# A nanobody against a Rokubacteria PARP-type domain

A tryptophan, the second of an adjacent pair on a β-strand, is the landmark of this binding site, which also takes in part of a helix. The target is a PARP-type domain-containing protein from Candidatus Rokubacteria bacterium, possibly just one domain of it. All structures and binding effects here are predicted by computer, not measured in a laboratory.

Target sequence: MDTQALRILIRKKIRKKLDDGSLPHGSASTVWWSPGDGETCDACGMTITKGQLLMDGAARVGRGDWSVQFHVACFEVWNEERRTRKTA

Starting nanobody: QVQLQESGGGLVQAGGSLRLSCAASGNSISNYAMGWYRQAPGKERELVASILTPTITYYADSVKGRFTISRDNAKNTVYLQMNSLKPEDTAVYYCAAISLGTRGGLDSGPENYNYWGQGTQVTVSS

A model of the two together, with the target as the first chain:
Amino acid sequence: MDTQALRILIRKKIRKKLDDGSLPHGSASTVWWSPGDGETCDACGMTITKGQLLMDGAARVGRGDWSVQFHVACFEVWNEERRTRKTA
Amino acid sequence: QVQLQESGGGLVQAGGSLRLSCAASGNSISNYAMGWYRQAPGKERELVASILTPTITYYADSVKGRFTISRDNAKNTVYLQMNSLKPEDTAVYYCAAISLGTRGGLDSGPENYNYWGQGTQVTVSS
Repeated sequence: MDTQALRILIRKKIRKKLDDGSLPHGSASTVWWSPGDGETCDACGMTITKGQLLMDGAARVGRGDWSVQFHVACFEVWNEERRTRKTA
Repeated sequence: QVQLQESGGGLVQAGGSLRLSCAASGNSISNYAMGWYRQAPGKERELVASILTPTITYYADSVKGRFTISRDNAKNTVYLQMNSLKPEDTAVYYCAAISLGTRGGLDSGPENYNYWGQGTQVTVSS
């Protein structure tokens, strides 16, 4: 599966999770990176391995913050989609 | 280890544009987050912009909408496009790099950057 096809699949998953409330719509107020160490990506559900970067931040959601952990590519797609998707 | 060399600075009228370049050697910029800092006389060095990927960037409020950071991994070069320049933008501009091998943030202060260029002067006349 090429990179563009994978990005389309990731986008579909993220759109669904934004629409059903499984991912936040608020912007990440802080953006950090770390080498991966076996974390689970909140967008795609796959492992963030040692050869990958973990992106994490706190998205503002109503009364508090929602911590997110993503692959870099998943973070990019989530950040694009969260701005344009509406819950109702 | 990476070595950084800035170019493209100079004298420009207010409202004008400049494009700064930061050529890297000794390592690929794909292994780093890259940033531009500036230092005006009598002031502390301040973050202007930083970039992790072509779409994951950070800008200081004072330059948002006017400056654009970009990277070209194939040319091993980072750019700062500066539009609508103001006298307040007058400073020495530095390119900097921080390794992706440890935890970091795009809004990191200068003490967190491991590698620095020598700087290029930008002077904006009124």

Numbering runs sequentially along each chain rather than by an antibody scheme. Initially, the binder's CDR3 loop lies along target Trp32, Trp33 and Ser34, CDR1 also touches Trp33, and CDR2 meets target Met55, Phe75 and Glu76. Each candidate is made from and compared with the template, the best design so far. Substitutions are always in the binder.

## 1. G104P

Is G104P predicted to be tolerated without loss of affinity? No, computed affinity drops steeply. Gly104 in CDR3 forms a backbone-to-backbone hydrogen bond with target Trp33, whereas the proline candidate cannot be placed reliably. Proline lacks an amide hydrogen and restricts the backbone, and either could disrupt that pairing.

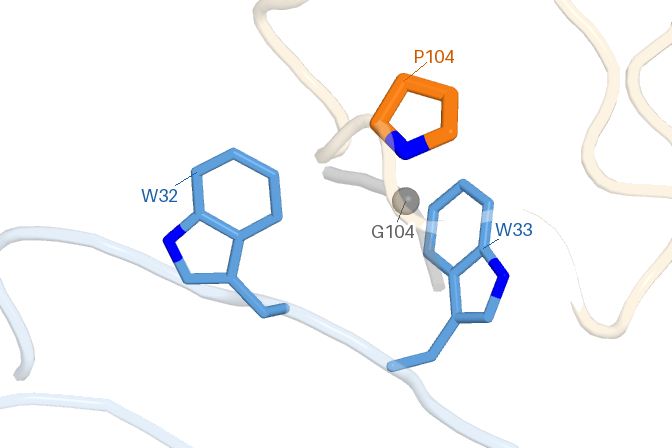
G104P laid onto the template's pose near target Trp32 and Trp33, with the old side chain gray, the new orange and target residues blue. The close-ups each come from a single predicted structure, whose polar contacts are dashed; a bond that most other predictions lack is treated as absent in the text.

## 2. S99D+L106I

I need a binder at least as good as the template. Is S99D+L106I expected to clear that bar? Yes, it roughly matches it. In CDR3, Ser99 only grazes target Trp33, and aspartate makes no lasting contact. Ile106 keeps leucine's packing against Trp33 and shows a backbone hydrogen bond with target Val31. The similar hydrocarbon seems an adequate stand-in, but the template stays.

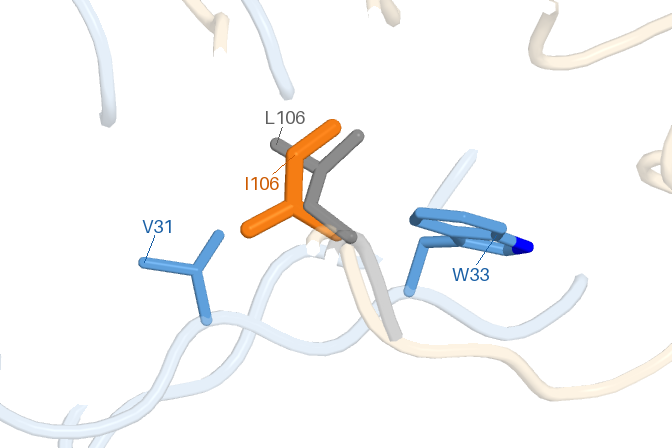
L106I beside target Val31 and Trp33.

## 3. S99P

Is the binder predicted to bind better with S99P? No, about the same. Proline brushes target Trp33 as lightly as serine does, so this side chain probably contributes little to the interface. Ser99 stays.

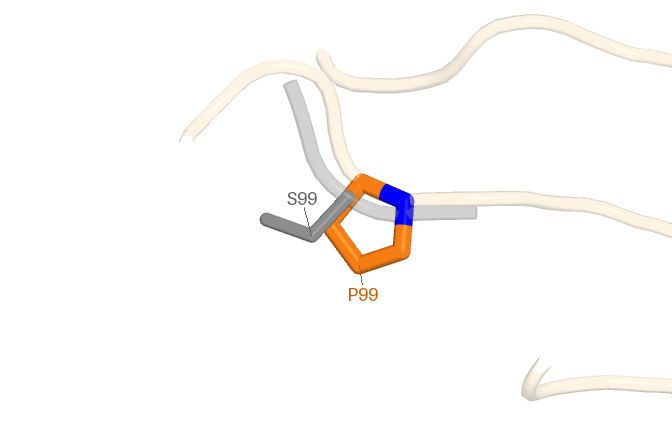
S99P, with no target residue close enough to draw.

## 4. L106Q

Does modelled affinity survive L106Q? No, some is lost. Gln106 contacts target Val31 through packing and a backbone hydrogen bond, but gives up leucine's contact with Trp33. Binder Arg103 also trades its hydrogen bond to target Ser34 for simple packing. A polar amide likely suits the tryptophan ring less well than leucine or isoleucine.

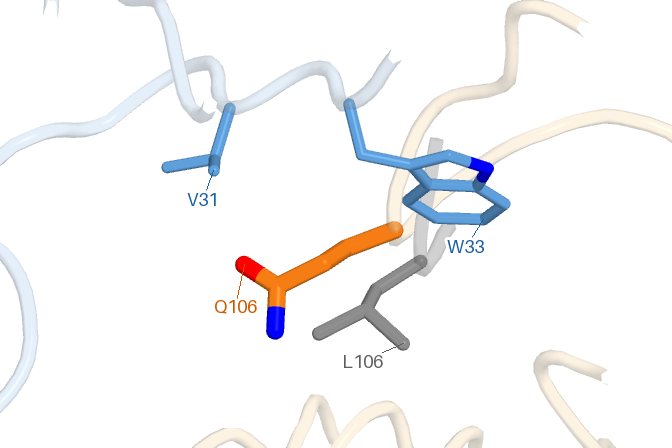
L106Q near target Val31 and Trp33.

## 5. T55S+T102G

Is T55S+T102G predicted to measure up to the template? Yes, it is about level, and is not adopted. In CDR2, Ser55 retains threonine's hydroxyl and its hydrogen bond to target Glu76. In CDR3, Gly102 still hydrogen-bonds to target Trp33, since that bond uses the binder's backbone and needs no side chain.

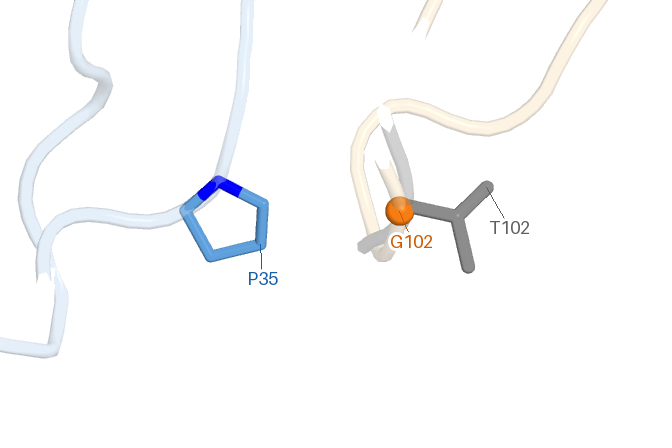
T102G near target Pro35.

## 6. R103F+L106E

Does R103F+L106E improve computed binding? No, it is far worse. In the template, Arg103 in CDR3 lies against target Trp32, hydrogen-bonds to Ser34 and forms a salt bridge with Asp56, while binder Leu106 rests on Trp33. The candidate has no trustworthy pose. Removing the positive charge and putting a negative one by the tryptophan could both hurt.

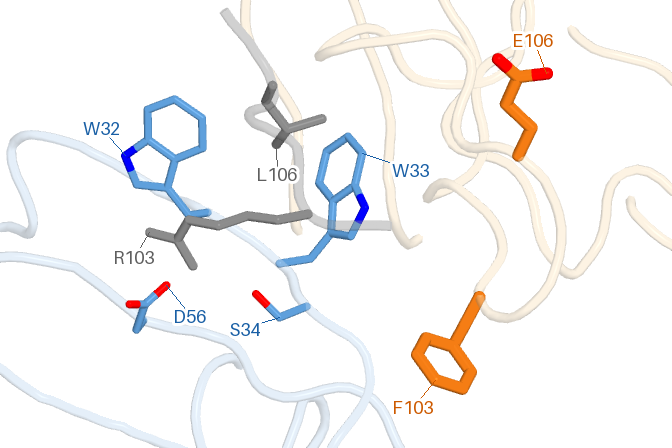
R103F+L106E laid onto the template's pose by target Trp32, Trp33, Ser34 and Asp56.

## 7. R103L

Is R103L tolerated without a predicted loss of affinity? No, affinity falls. Leucine preserves the packing against target Trp32 but can neither hydrogen-bond to Ser34 nor pair with Asp56. Arginine's charged tip apparently adds something that hydrocarbon alone cannot.

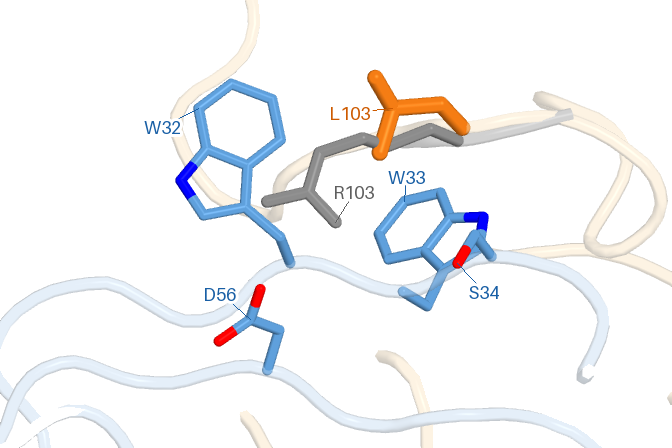
R103L among target Trp32, Trp33, Ser34 and Asp56.

## 8. S99D

Is S99D alone expected to be at least as good as the template? Yes, it comes out about equal. Aspartate, like serine, only skims target Trp33, and binder Thr53 picks up packing against target Glu76 with no clear benefit. Position 99 seems peripheral enough to accept a charge, and the template is unchanged.

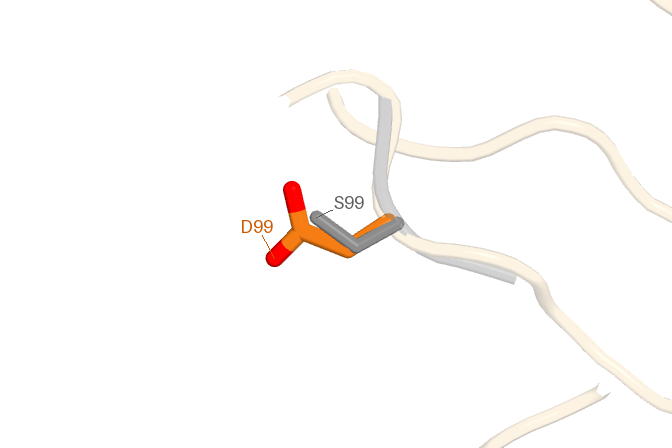
S99D, with no target residue within drawing range.

## 9. L100P

Does L100P strengthen predicted binding? No, it weakens it. Leu100 in CDR3 nestles against target Trp33 and Leu53, while proline only grazes Pro35 and Leu53. Hydrogen bonds from binder Thr102 to Trp33 and binder Arg103 to Ser34 disappear, although Arg103 now leans on Ser34 and binder Thr53 on Glu76. Proline probably both underfills the space and distorts the loop.

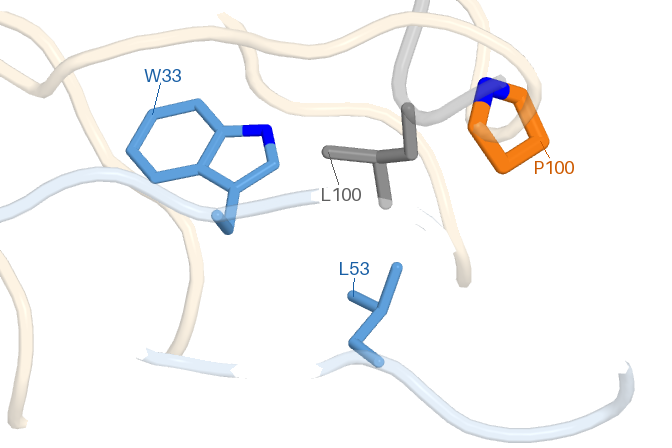
L100P beside target Trp33 and Leu53.

## 10. A33L

Is A33L tolerated in the model without loss of affinity? Yes, and predicted affinity even improves. Binder Ala33 in CDR1 already touches target Trp33, and leucine keeps that contact, plausibly covering more of the ring. Binder Arg103 and Leu106 also gain packing against target Ser34 and Val31, respectively. This candidate becomes the template.

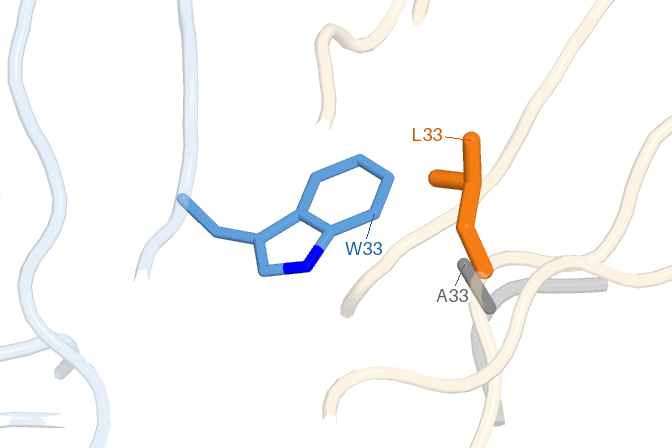
Binder substitution A33L against target Trp33.

## 11. I29L+L100Y

Is I29L+L100Y predicted to keep pace with the new template? No, it falls far short. Position 29 in CDR1 has no stable target contact either way. Tyr100 holds on to target Leu53 but loses Trp33. Binder Arg103 loses its hydrogen bond to Ser34, and binder Leu106 both its Trp33 packing and a backbone bond with Val31. The bulky ring is the likelier cause, though I29L is not tested alone.

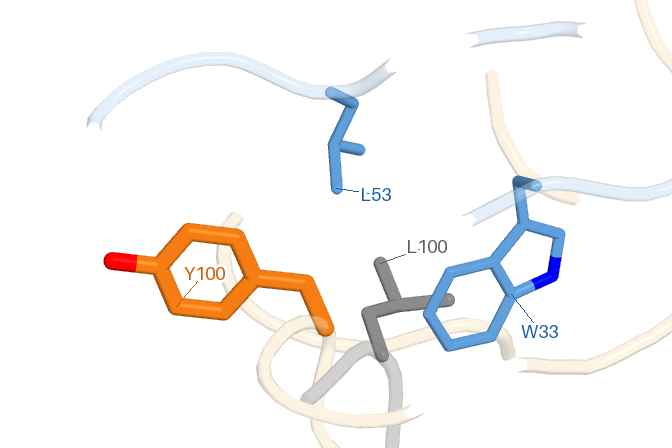
L100Y near target Trp33 and Leu53.

## 12. L100M

Is binding expected to be better with L100M? No, worse. Methionine reaches target Leu53 but not Trp33, and a new contact between binder Leu52 and Trp33 does not compensate. Hydrophobicity alone seems insufficient, and leucine's branched shape may be what lets it touch both.

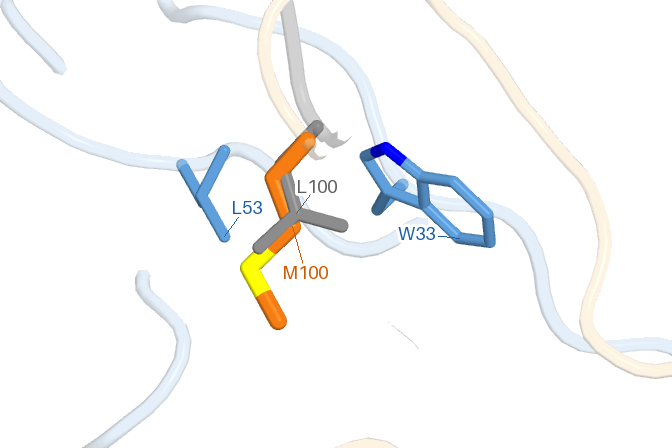
L100M near target Trp33 and Leu53.

## 13. L100F

Does computed affinity withstand L100F? No, it falls sharply. Where leucine spans target Trp33 and Leu53, phenylalanine leaves the complex without a dependable pose. Together with the tyrosine candidate, this suggests that an aromatic ring fits the space poorly.

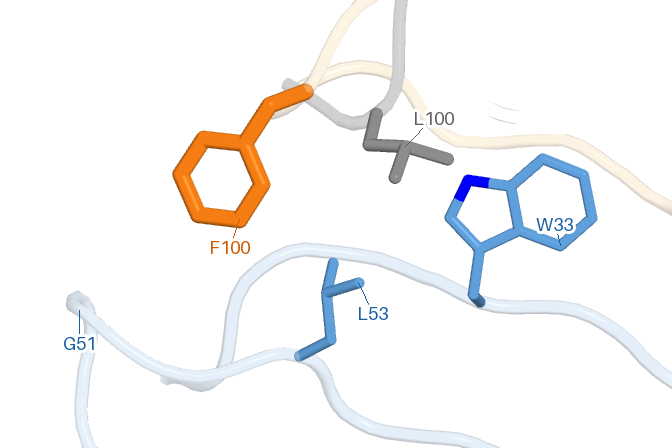
L100F with target Trp33, Gly51 and Leu53.

## 14. G104L+G105N

Is G104L+G105N predicted to reach the template's standard? No, it misses by a wide margin. Gly104 pairs with the backbone of target Trp33, and neighboring Gly105 lightly touches Val31, Trp32 and Trp33. With both replaced, no convincing binding arrangement emerges. The loop may need some of their flexibility, but the two effects cannot be separated.

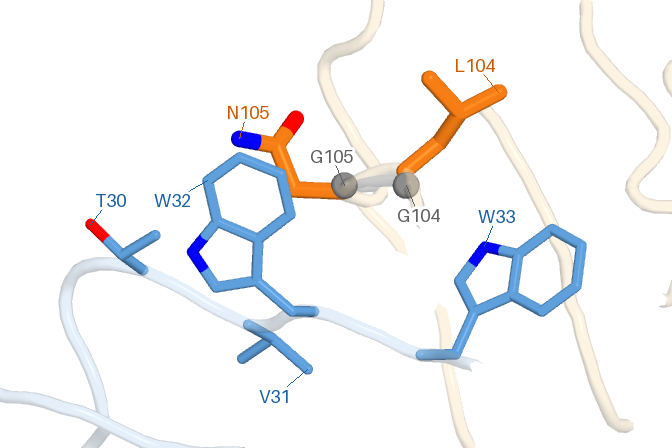
G104L+G105N along target Thr30, Val31, Trp32 and Trp33.

## 15. I98E

Does the model favor binding with I98E? No, predicted binding is weaker. Glutamate still contacts target Trp33, as Ile98 in CDR3 does, but binder Leu106 loses its hold on that ring. A carboxylate is probably costly to bury in this hydrophobic cluster.

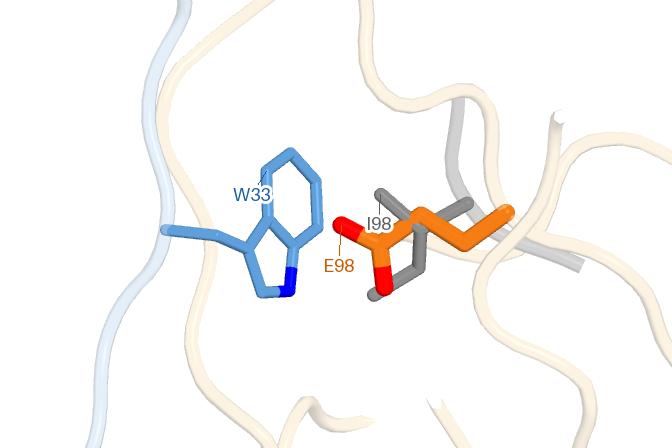
I98E beside target Trp33.

## 16. L100A+G104Y

Is L100A+G104Y expected to leave affinity intact? No, affinity declines. Ala100 touches target Pro35 instead of Trp33 and Leu53. Tyr104 keeps the backbone bond with Trp33 and adds packing against it, so glycine is not strictly required for that pairing.

Binder Leu52 gains contact with Trp33, but binder Leu106 loses it, and the hydrogen bonds from binder Thr102 to Trp33 and Arg103 to Ser34 vanish. Shortening Leu100 could explain the decline, though neither substitution is isolated.

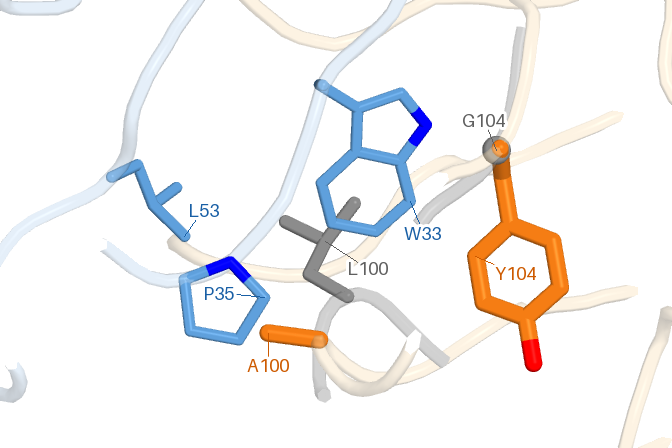
L100A+G104Y around target Trp33, Pro35 and Leu53.

## 17. T102V+G104L

Is T102V+G104L at least the template's equal in predicted binding? No, it is far behind. Thr102 and Gly104 both hydrogen-bond to target Trp33 through their backbones, and the candidate yields no reliable pose. Both candidates carrying G104L fare this way, which casts suspicion on that leucine, but each has another substitution too.

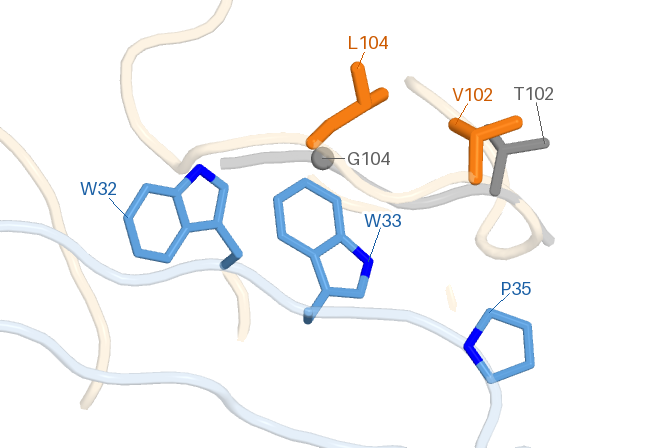
T102V+G104L near target Trp32, Trp33 and Pro35.

## 18. I56N

Does I56N give tighter modelled binding? No, much weaker. Binder Ile56 in CDR2 sits against target Met55, Phe75 and Glu76. Asparagine makes only faint contact with these and Val72, and binder Arg103 loses its packing against target Ser34. This largely nonpolar patch likely needs a hydrophobic partner.

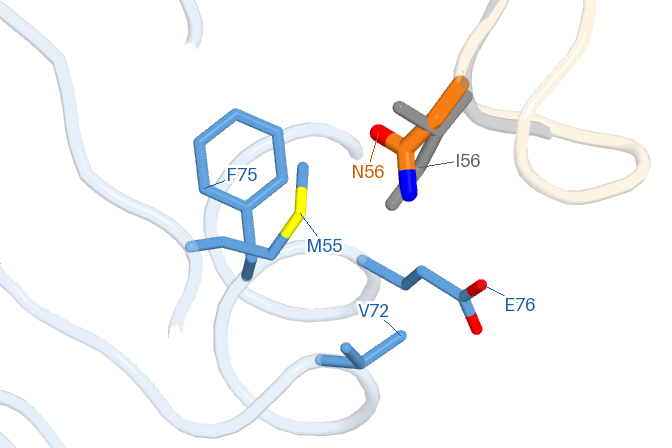
I56N facing target Met55, Val72, Phe75 and Glu76.

## 19. T55G+G105F

Is T55G+G105F tolerated without loss of predicted affinity? Yes, and it even improves. Binder Gly55 gives up threonine's hydrogen bond to target Glu76, merely brushing Glu76 and Asn79. Phe105 turns glycine's glancing contacts into packing against target Thr30 and Trp32. Target Trp33 gains packing from binder Leu52 and a hydrogen bond from the backbone of binder Leu100.

In exchange, binder Leu106 leaves Trp33, and binder Arg103 loses its Ser34 hydrogen bond and Asp56 salt bridge. The new aromatic contact plausibly outweighs these losses, but neither substitution is tested alone. Both are carried forward.

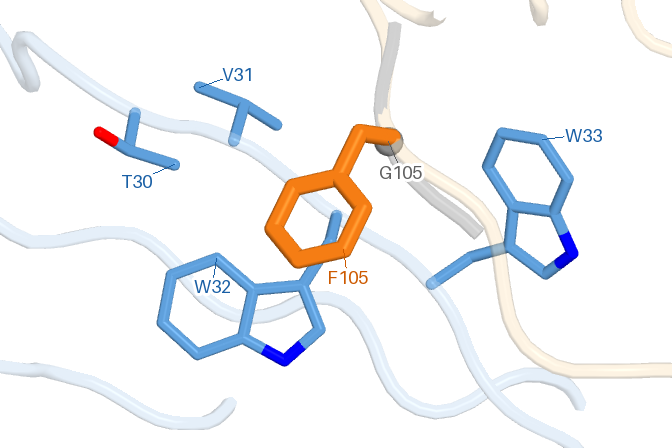
G105F along target Thr30, Val31, Trp32 and Trp33.

## The resulting design

The best design overall is A33L+T55G+G105F. It is predicted to bind far better than the starting nanobody, with moderate confidence in the modelled interface.

Final sequence: QVQLQESGGGLVQAGGSLRLSCAASGNSISNYLMGWYRQAPGKERELVASILTPGITYYADSVKGRFTISRDNAKNTVYLQMNSLKPEDTAVYYCAAISLGTRGFLDSGPENYNYWGQGTQVTVSS

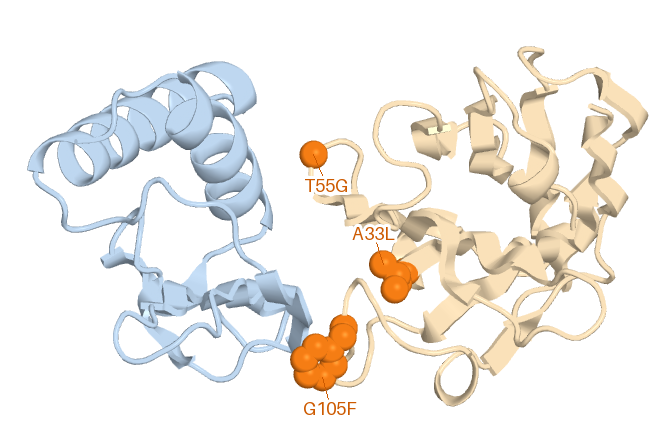
The whole final complex, target pale blue and binder pale orange, with side chains that differ from the start as orange spheres.

## What this target wants

The predictions favor surrounding target Trp33 with aliphatic side chains, here binder Leu33, Leu52, Ile98 and Leu100, while the CDR3 backbone hydrogen-bonds to it at positions 100, 102 and 104. Leu100, which also reaches target Leu53, looks especially particular, as every candidate replacing it fares worse.

On the binder's flanks, they favor hydrophobic Ile56 against target Met55 and Phe75, with binder Thr53 hydrogen-bonding to target Glu76. Binder Phe105 against target Thr30 and Trp32 is favored in combination with binder Gly55. Arginine is preferred to leucine at 103, and leucine to glutamine at 106, although the final design does without the Arg103 salt bridge and moves Leu106's packing to target Val31. Position 99 is permissive.

The predictions argue against a negative charge at binder position 98, a polar amide at 56, aromatic rings at 100, and proline at 100 or 104, where glycine remains the safest choice.